Interviewer: The target is a winged helix-turn-helix transcriptional regulator: MVDRLANQVDKEARDLAVLRAVVAEGPIGIVRLSDRTDLPEHKVRYSLRMLENDGLVQPTPSGAVPADDIEDQVAAIDDGIDRLIDRIRSMQDVL

The starting binder is a nanobody, numbered sequentially along its chain: QVQLQESGGGLVQAGGSLRLSCAAAGRTLVLYDVGWFRQAPGKEREFVGTMDFLGRTTYYADSVKGRFIISRDNAKNTVYLQMNSLKPEDTAVYYCAARHFLRVKTGEYDYWGQGTQVTVSS

In silico complex, binder last:
Amino acid sequence: MVDRLANQVDKEARDLAVLRAVVAEGPIGIVRLSDRTDLPEHKVRYSLRMLENDGLVQPTPSGAVPADDIEDQVAAIDDGIDRLIDRIRSMQDVL
Amino acid sequence: QVQLQESGGGLVQAGGSLRLSCAAAGRTLVLYDVGWFRQAPGKEREFVGTMDFLGRTTYYADSVKGRFIISRDNAKNTVYLQMNSLKPEDTAVYYCAARHFLRVKTGEYDYWGQGTQVTVSS
Repeated sequence: MVDRLANQVDKEARDLAVLRAVVAEGPIGIVRLSDRTDLPEHKVRYSLRMLENDGLVQPTPSGAVPADDIEDQVAAIDDGIDRLIDRIRSMQDVL
Repeated sequence: QVQLQESGGGLVQAGGSLRLSCAAAGRTLVLYDVGWFRQAPGKEREFVGTMDFLGRTTYYADSVKGRFIISRDNAKNTVYLQMNSLKPEDTAVYYCAARHFLRVKTGEYDYWGQGTQVTVSS
């Protein structure tokens, strides 16, 4: 069935949880992020890499920090989620 | 951007149950922390409980813990407060509130409903 889609949603949720912790407490390192998100350190490390590739966080000597334009990216993230939901609902209509 | 509207309030006898709903419009709540608050006449608004945007962490005020349950249905863009074992002290206007998950540094909720009255008679 669509377990791949559910797995992708779970991955995105983990990345967003890490992003939230970076925004709240950055500069912040992997050990403290693991504590804040209740995620294993290897998943935190992977999420940070994905978030950095997306331009949402930056590494520093003191830990991860949010991107300088994170407030602008909040709107983009919200719009992206709204578009994704609309596309999924369109699939339901086709059935 | 987010409009919240509570419903489901009313009069109920002590020991009874009531479920409040908070319907959201304007934007999906998928990326929002949600909270419930209440205000009795002549008192300050007090925290009831909150749930993060992932539904993983819930916190309740001690006065309601074990009796009230927050849930959400993202498909319906709706948040619920199940209130069990109601007491006269639970009489208040109940408000739902939402905060974008990235606005954690202010600590405040940005969007509020108009409130719904709950009255618990003895």

How does it sit?

Designer: Mostly against helices. In CDR1, Arg27 forms salt bridges with the target's Asp79 and Asp82, Val30 and Leu31 meet its Ile81, and Asp33 pairs with its Arg20. Phe53 in CDR2 rests on the target's Leu16 and Arg20, while CDR3 covers its Leu19, Val23, Ala24 and Val74. All structures and binding effects here are computed, not measured, and may be mistaken.

Interviewer: With Phe101→Leu + Leu102→Val in CDR3, is the predicted binder stronger or weaker?

Designer: Stronger, and this mutant becomes the baseline. Position 101 moves from the target's Leu16 and Arg20 to its Leu19. Position 102 gives up that leucine and Val23, keeps Val74 and reaches Glu71. The binder's Leu31 also gains the target's Leu16. The smaller side chains may fit together better, though neither can be credited alone.

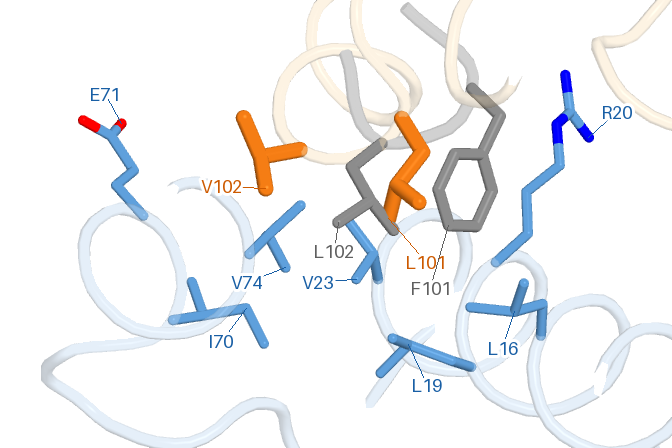
Phe101→Leu + Leu102→Val near the target's Leu19 and Val74, with old side chains gray, new ones orange and target residues blue. The close-ups each come from a single predicted structure, whose polar contacts are dashed; only those that persist from model to model count as bonds in the text.

Interviewer: Which direction does predicted binding move with Phe53→Tyr + Val102→Leu?

Designer: Downward, so the baseline stays. Tyr53 keeps the target's Arg20 but loses Leu16. Leu102 trades the target's Glu71 for Leu19, which the binder's Leu101 loses. The neighboring leucines may compete in this pose, and new hydrogen bonds elsewhere apparently don't compensate.

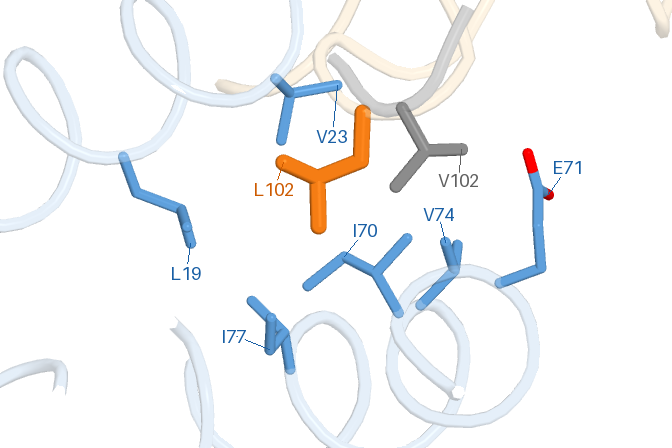
Val102→Leu near the target's Leu19, Glu71 and Val74.

Interviewer: Is modelled binding preserved, improved or reduced following Arg56→Tyr + Arg99→Gly?

Designer: Greatly reduced, with no reliable placement on the target. In the baseline, Arg56 in CDR2 hydrogen-bonds to the backbone of the target's Thr37, and Arg99 in CDR3 sits near its Arg20. Removing that like charge might seem helpful, but glycine could also loosen the loop.

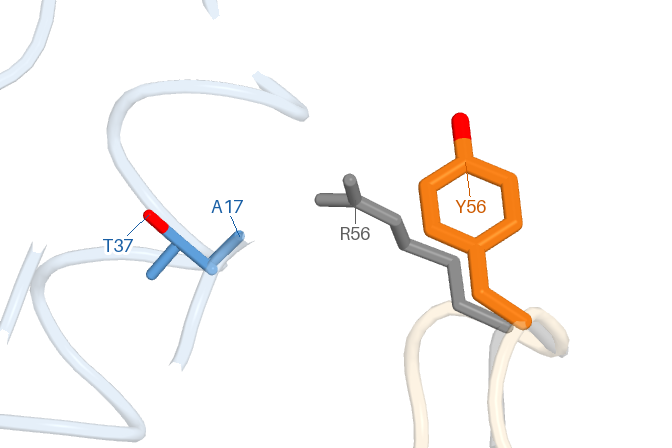
Arg56→Tyr laid onto the baseline pose, with the target's Ala17 and Thr37.

Interviewer: Would you expect Arg27→Ala + Leu54→Phe to give a stronger or weaker binder?

Designer: Much weaker, and its position is unresolved. The baseline's Arg27 forms salt bridges with the target's Asp78, Asp79 and Asp82, which alanine cannot do. Phenylalanine also adds bulk where Leu54 in CDR2 meets the target's Ala17. Either could hurt.

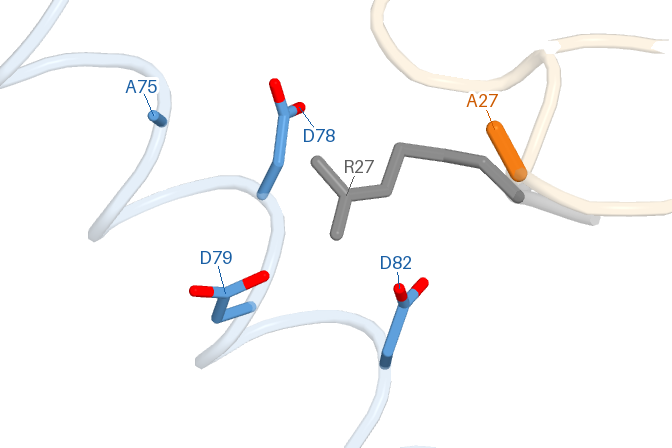
Arg27→Ala overlaid on the baseline pose, near the target's Asp78, Asp79 and Asp82.

Interviewer: Where does Arg27→Asn + Arg99→Thr take predicted binding?

Designer: Sharply downward, without a dependable pose. Asparagine can hydrogen-bond, but lacks arginine's reach and charge for the target's aspartates. Threonine removes the like charge near the target's Arg20 without rescuing the mutant. Both binder arginines may matter, though neither has been changed alone.

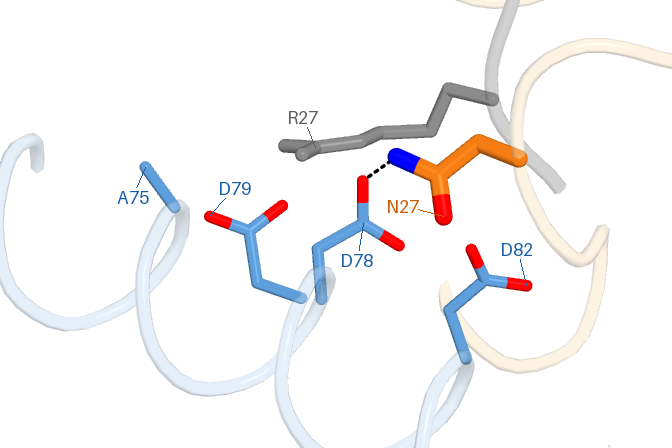
Arg27→Asn beside the target's Asp78, Asp79 and Asp82.

Interviewer: Does Thr28→Ala + Leu54→Gly preserve, improve or reduce computed binding?

Designer: It roughly preserves it, and the baseline stands. Ala28 in CDR1 loses threonine's contact with the target's Ile85 but hydrogen-bonds to Asp82 through its own backbone. Gly54 lets go of the target's Ala17, while the binder's Asp52 and Leu101 gain contacts. Both original side chains seem dispensable, or those gains offset their loss.

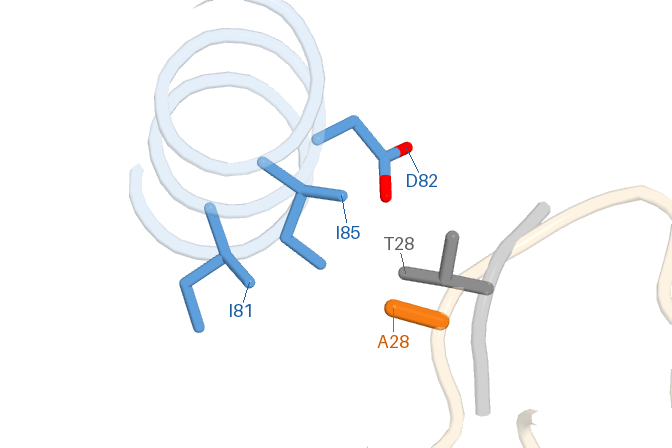
Thr28→Ala near the target's Ile81, Asp82 and Ile85.

Interviewer: Is the prediction stronger or weaker for Val30→Ile + Leu101→Ala?

Designer: Far weaker, with no clear binding arrangement. The baseline's Val30 touches the target's Ile81, and Leu101 touches its Leu19. Isoleucine might crowd the first spot, or alanine might leave a hydrophobic gap at the second.

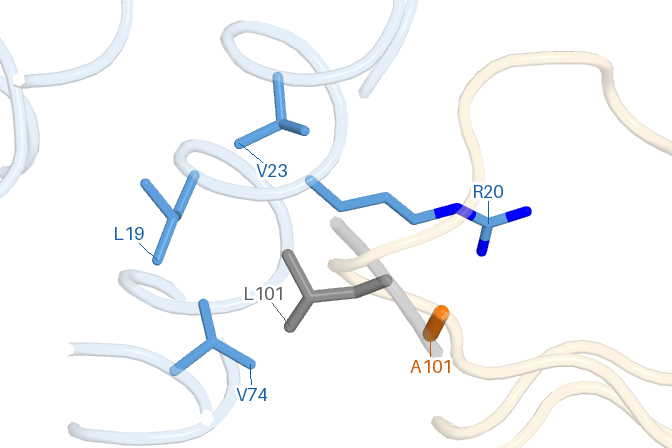
Leu101→Ala facing the target's Leu19, Arg20, Val23 and Val74.

Interviewer: Which way does modelled binding go with Leu54→Ala + Val102→Leu?

Designer: Upward, making this the new baseline. Ala54 keeps the target's Ala17 and adds Leu16, which the binder's Phe53 releases. Leu102 keeps the target's Glu71 and Val74 and adds Ile70. The binder's Asp52 gains a salt bridge to the target's Arg20, although Arg103 loses one to its Glu71. Leu102 also appeared in a weaker mutant, so its value probably depends on how CDR2 settles.

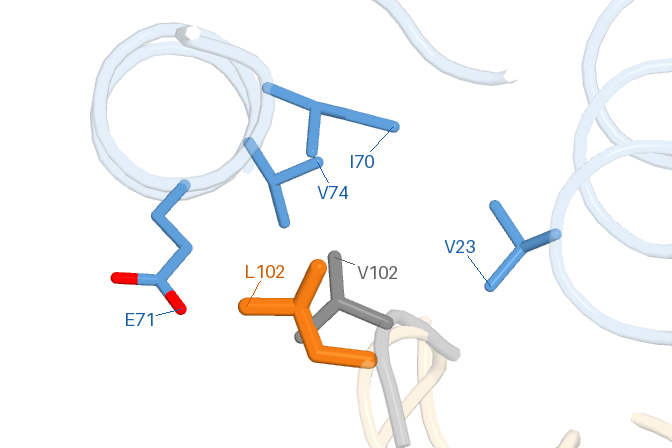
Val102→Leu beside the target's Ile70, Glu71 and Val74.

Interviewer: Following Phe53→Tyr + Lys105→Arg, is expected binding preserved, improved or reduced?

Designer: Heavily reduced. Phe53 rests against the target's Arg20, whereas Tyr53 only grazes it and Ala13. In CDR3, Arg105 keeps lysine's hydrogen bond to the target's Gly26 backbone and adds one to Val23, but loses Ala24. The binder's Asp52 salt bridge and a Thr28 hydrogen bond also go, suggesting a disturbance across the interface.

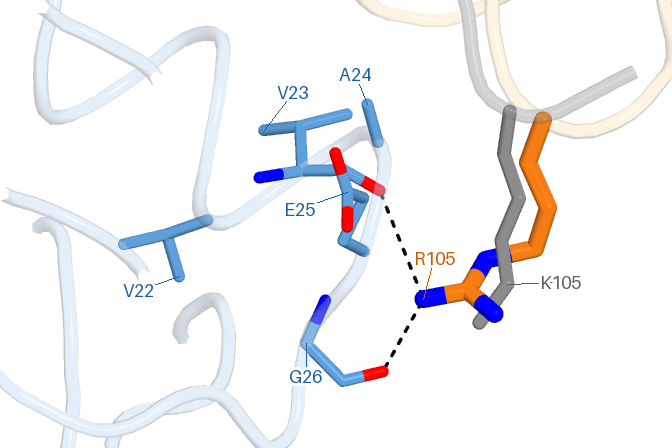
Lys105→Arg near the target's Val23, Ala24 and Gly26.

Interviewer: Would Asp33→Gln + Lys105→Trp make a stronger or weaker binder in the predictions?

Designer: Much weaker, and it can't be placed with confidence. Glutamine lacks the charge for Asp33's salt bridge to the target's Arg20. Tryptophan puts a rigid ring where flexible lysine reaches past the target's Ala24 to Gly26. Either is a plausible cause.

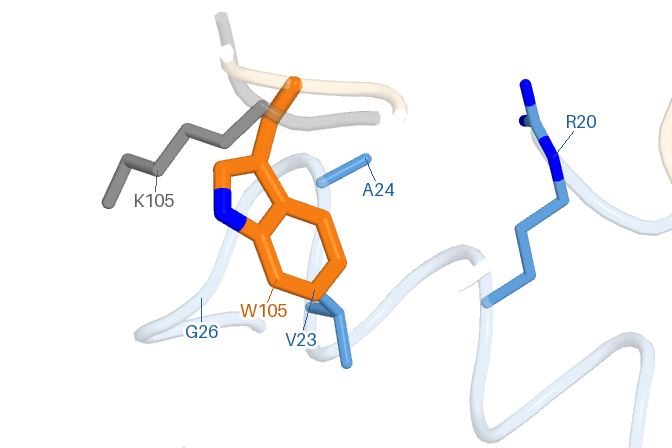
Lys105→Trp superimposed on the baseline pose, near the target's Ala24 and Gly26.

Interviewer: In which direction does Phe53→Trp + Val104→Ile shift computed binding?

Designer: Steeply downward, leaving the pose uncertain. Phe53 and CDR3's Val104 both touch the target's Arg20, and Val104 also meets its Val23 and Ala24. Enlarging both may overfill that space.

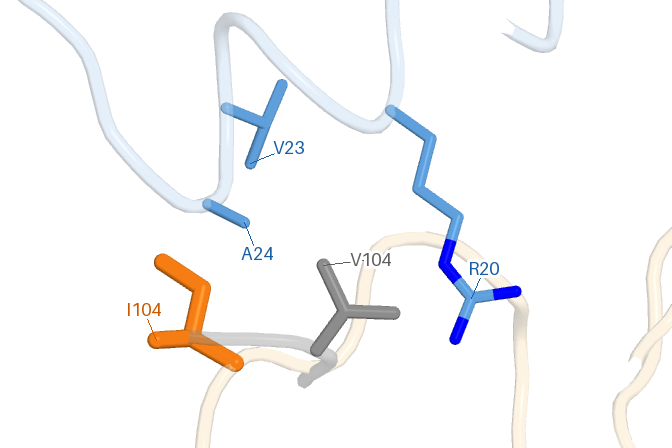
Val104→Ile against the target's Arg20, Val23 and Ala24.

Interviewer: Is predicted binding preserved, improved or reduced by Leu101→Met + Lys105→Ile?

Designer: Greatly reduced, with no trustworthy fit. Leu101 now nestles among the target's Leu19, Arg20, Val23 and Val74, and unbranched methionine may fill that site less well. Isoleucine's side chain also cannot hydrogen-bond to the target's Gly26.

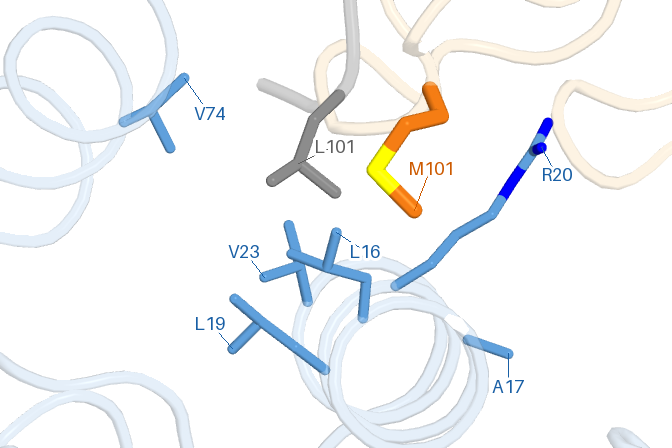
Leu101→Met among the target's Leu19, Arg20, Val23 and Val74.

Interviewer: Do you expect stronger or weaker binding from Leu31→Arg + Leu102→Ala?

Designer: Far weaker, and no convincing pose emerges. Arginine brings charge to where Leu31 meets the target's hydrophobic Leu16, Ile77 and Ile81. Alanine offers less surface than Leu102 to the target's Ile70, Glu71 and Val74. Both mutations probably cost nonpolar contact.

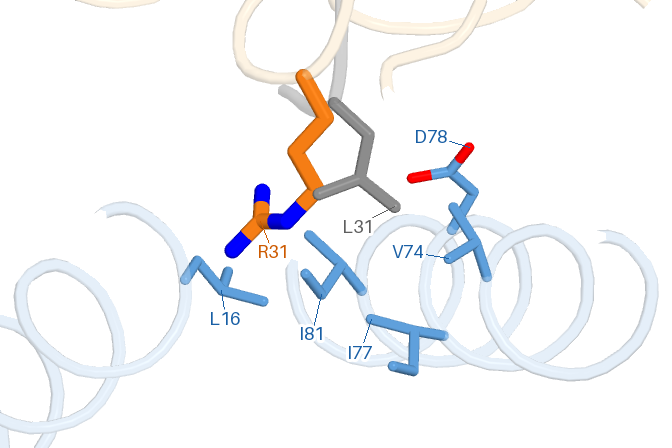
Leu31→Arg near the target's Leu16, Ile77 and Ile81.

Interviewer: How does modelled binding move with Leu31→Ile + Phe53→Leu?

Designer: A long way downward. Ile31 keeps the target's Leu16 but trades Ile77 and Ile81 for Asp78, a poorer partner for a nonpolar group. Leu53 keeps the target's Arg20 and adds Leu16, yet the binder's Thr28 hydrogen bonds and Asp52 salt bridge disappear. Shape seems to matter even when hydrophobicity is retained.

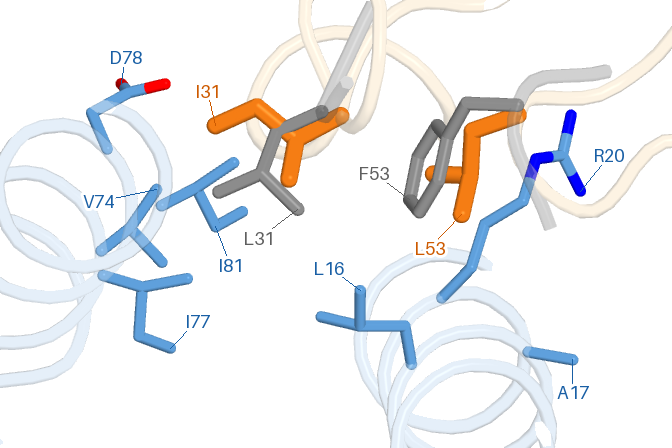
Leu31→Ile + Phe53→Leu with the target's Leu16, Arg20, Ile77, Asp78 and Ile81.

Interviewer: Does Asp33→Trp + Ala54→Ile preserve, improve or reduce expected binding?

Designer: It reduces it severely, and the docking is unclear. Tryptophan replaces the acid paired with the target's Arg20 by a large neutral ring. Isoleucine adds branching where Ala54 meets the target's Leu16 and Ala17. Lost charge, crowding or both could explain it.

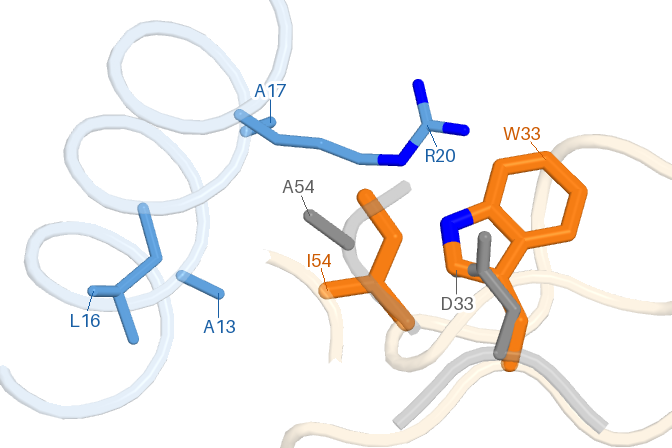
Asp33→Trp + Ala54→Ile near the target's Leu16, Ala17 and Arg20.

Interviewer: With Phe53→Tyr + Arg56→Tyr, is the predicted binder stronger or weaker?

Designer: Stronger, and it becomes the baseline. Tyr53 keeps phenylalanine's contact with the target's Arg20, leans against Leu16 and hydrogen-bonds to that leucine's backbone. Neither the outgoing Arg56 nor Tyr56 touches the target consistently, so contacts don't explain that mutation's role. The new hydrogen bond may help, but both tyrosines also appeared in weaker mutants, so context seems important.

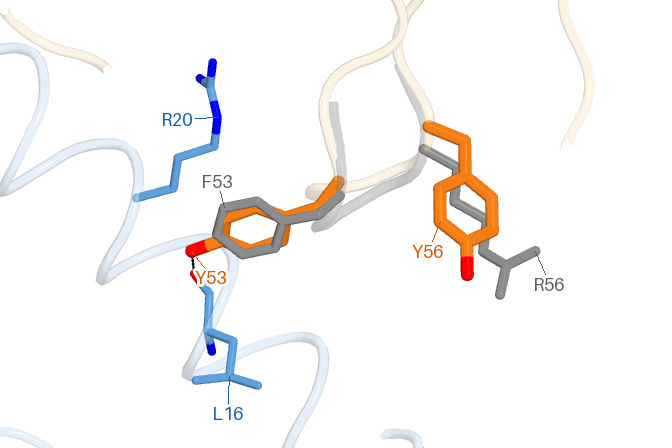
Phe53→Tyr + Arg56→Tyr with the target's Leu16 and Arg20.

Interviewer: Which direction does computed binding take with Asp33→Glu + Leu101→His?

Designer: Sharply downward, with no credible placement. Glutamate retains the charge, but its extra length may misalign the salt bridge to the target's Arg20. Histidine puts a polar ring into Leu101's largely hydrophobic site. Their effects can't be separated.

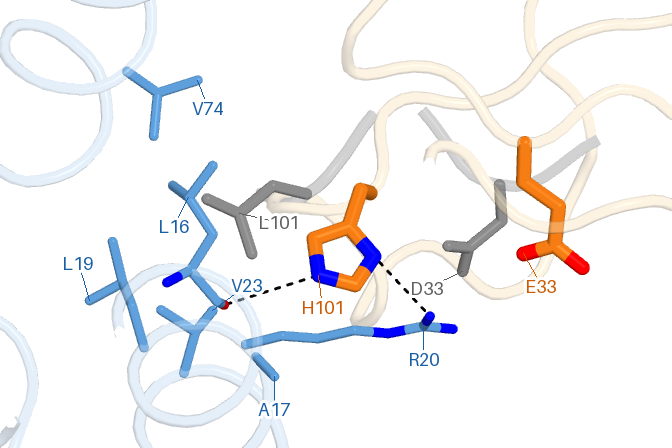
Asp33→Glu + Leu101→His near the target's Leu19, Arg20, Val23 and Val74.

Interviewer: Which design comes out best overall?

Designer: The one carrying Phe53→Tyr + Leu54→Ala + Arg56→Tyr + Phe101→Leu, with position 102 back at leucine. It is predicted to bind far better than the start, with moderate confidence in the interface.

Its sequence is: QVQLQESGGGLVQAGGSLRLSCAAAGRTLVLYDVGWFRQAPGKEREFVGTMDYAGYTTYYADSVKGRFIISRDNAKNTVYLQMNSLKPEDTAVYYCAARHLLRVKTGEYDYWGQGTQVTVSS

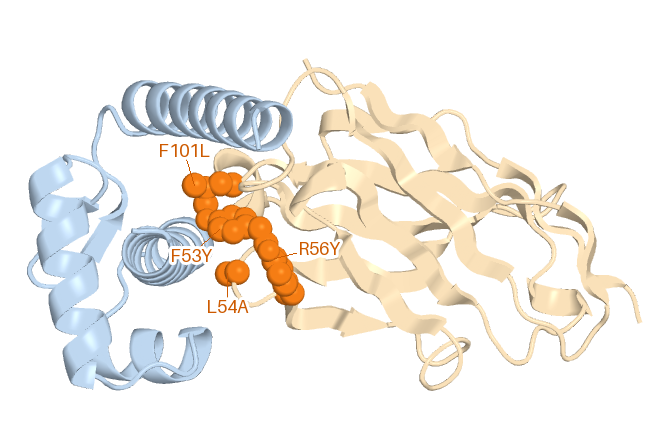
The final complex, with the target pale blue, the binder pale orange and side chains that differ from the start as orange spheres.

Interviewer: What does this target want from a binder?

Designer: The predictions favor hydrophobic contact flanked by matched charges. The binder's Leu31, Leu101 and Leu102 cover the patch around the target's Leu16, Leu19, Val23, Val74 and Ile81, supported by valines at 30 and 104. Arg27 faces the target's aspartate cluster, Asp33 and Asp52 pair with its Arg20, His100 hydrogen-bonds to its Asp78, and Lys105 reaches its Gly26 backbone. In CDR2, the favored combination is tyrosine at 53, a small alanine at 54 and tyrosine at 56.

Since the mutations come in pairs, the cautions are inferences. Avoid removing the charges at binder positions 27 and 33, putting polar groups at 31 or 101, or adding bulk around the target's Arg20. Every mutant replacing the binder's Arg99 or Lys105 also fares much worse, and even conservative swaps appear to depend on how the neighboring loops fit.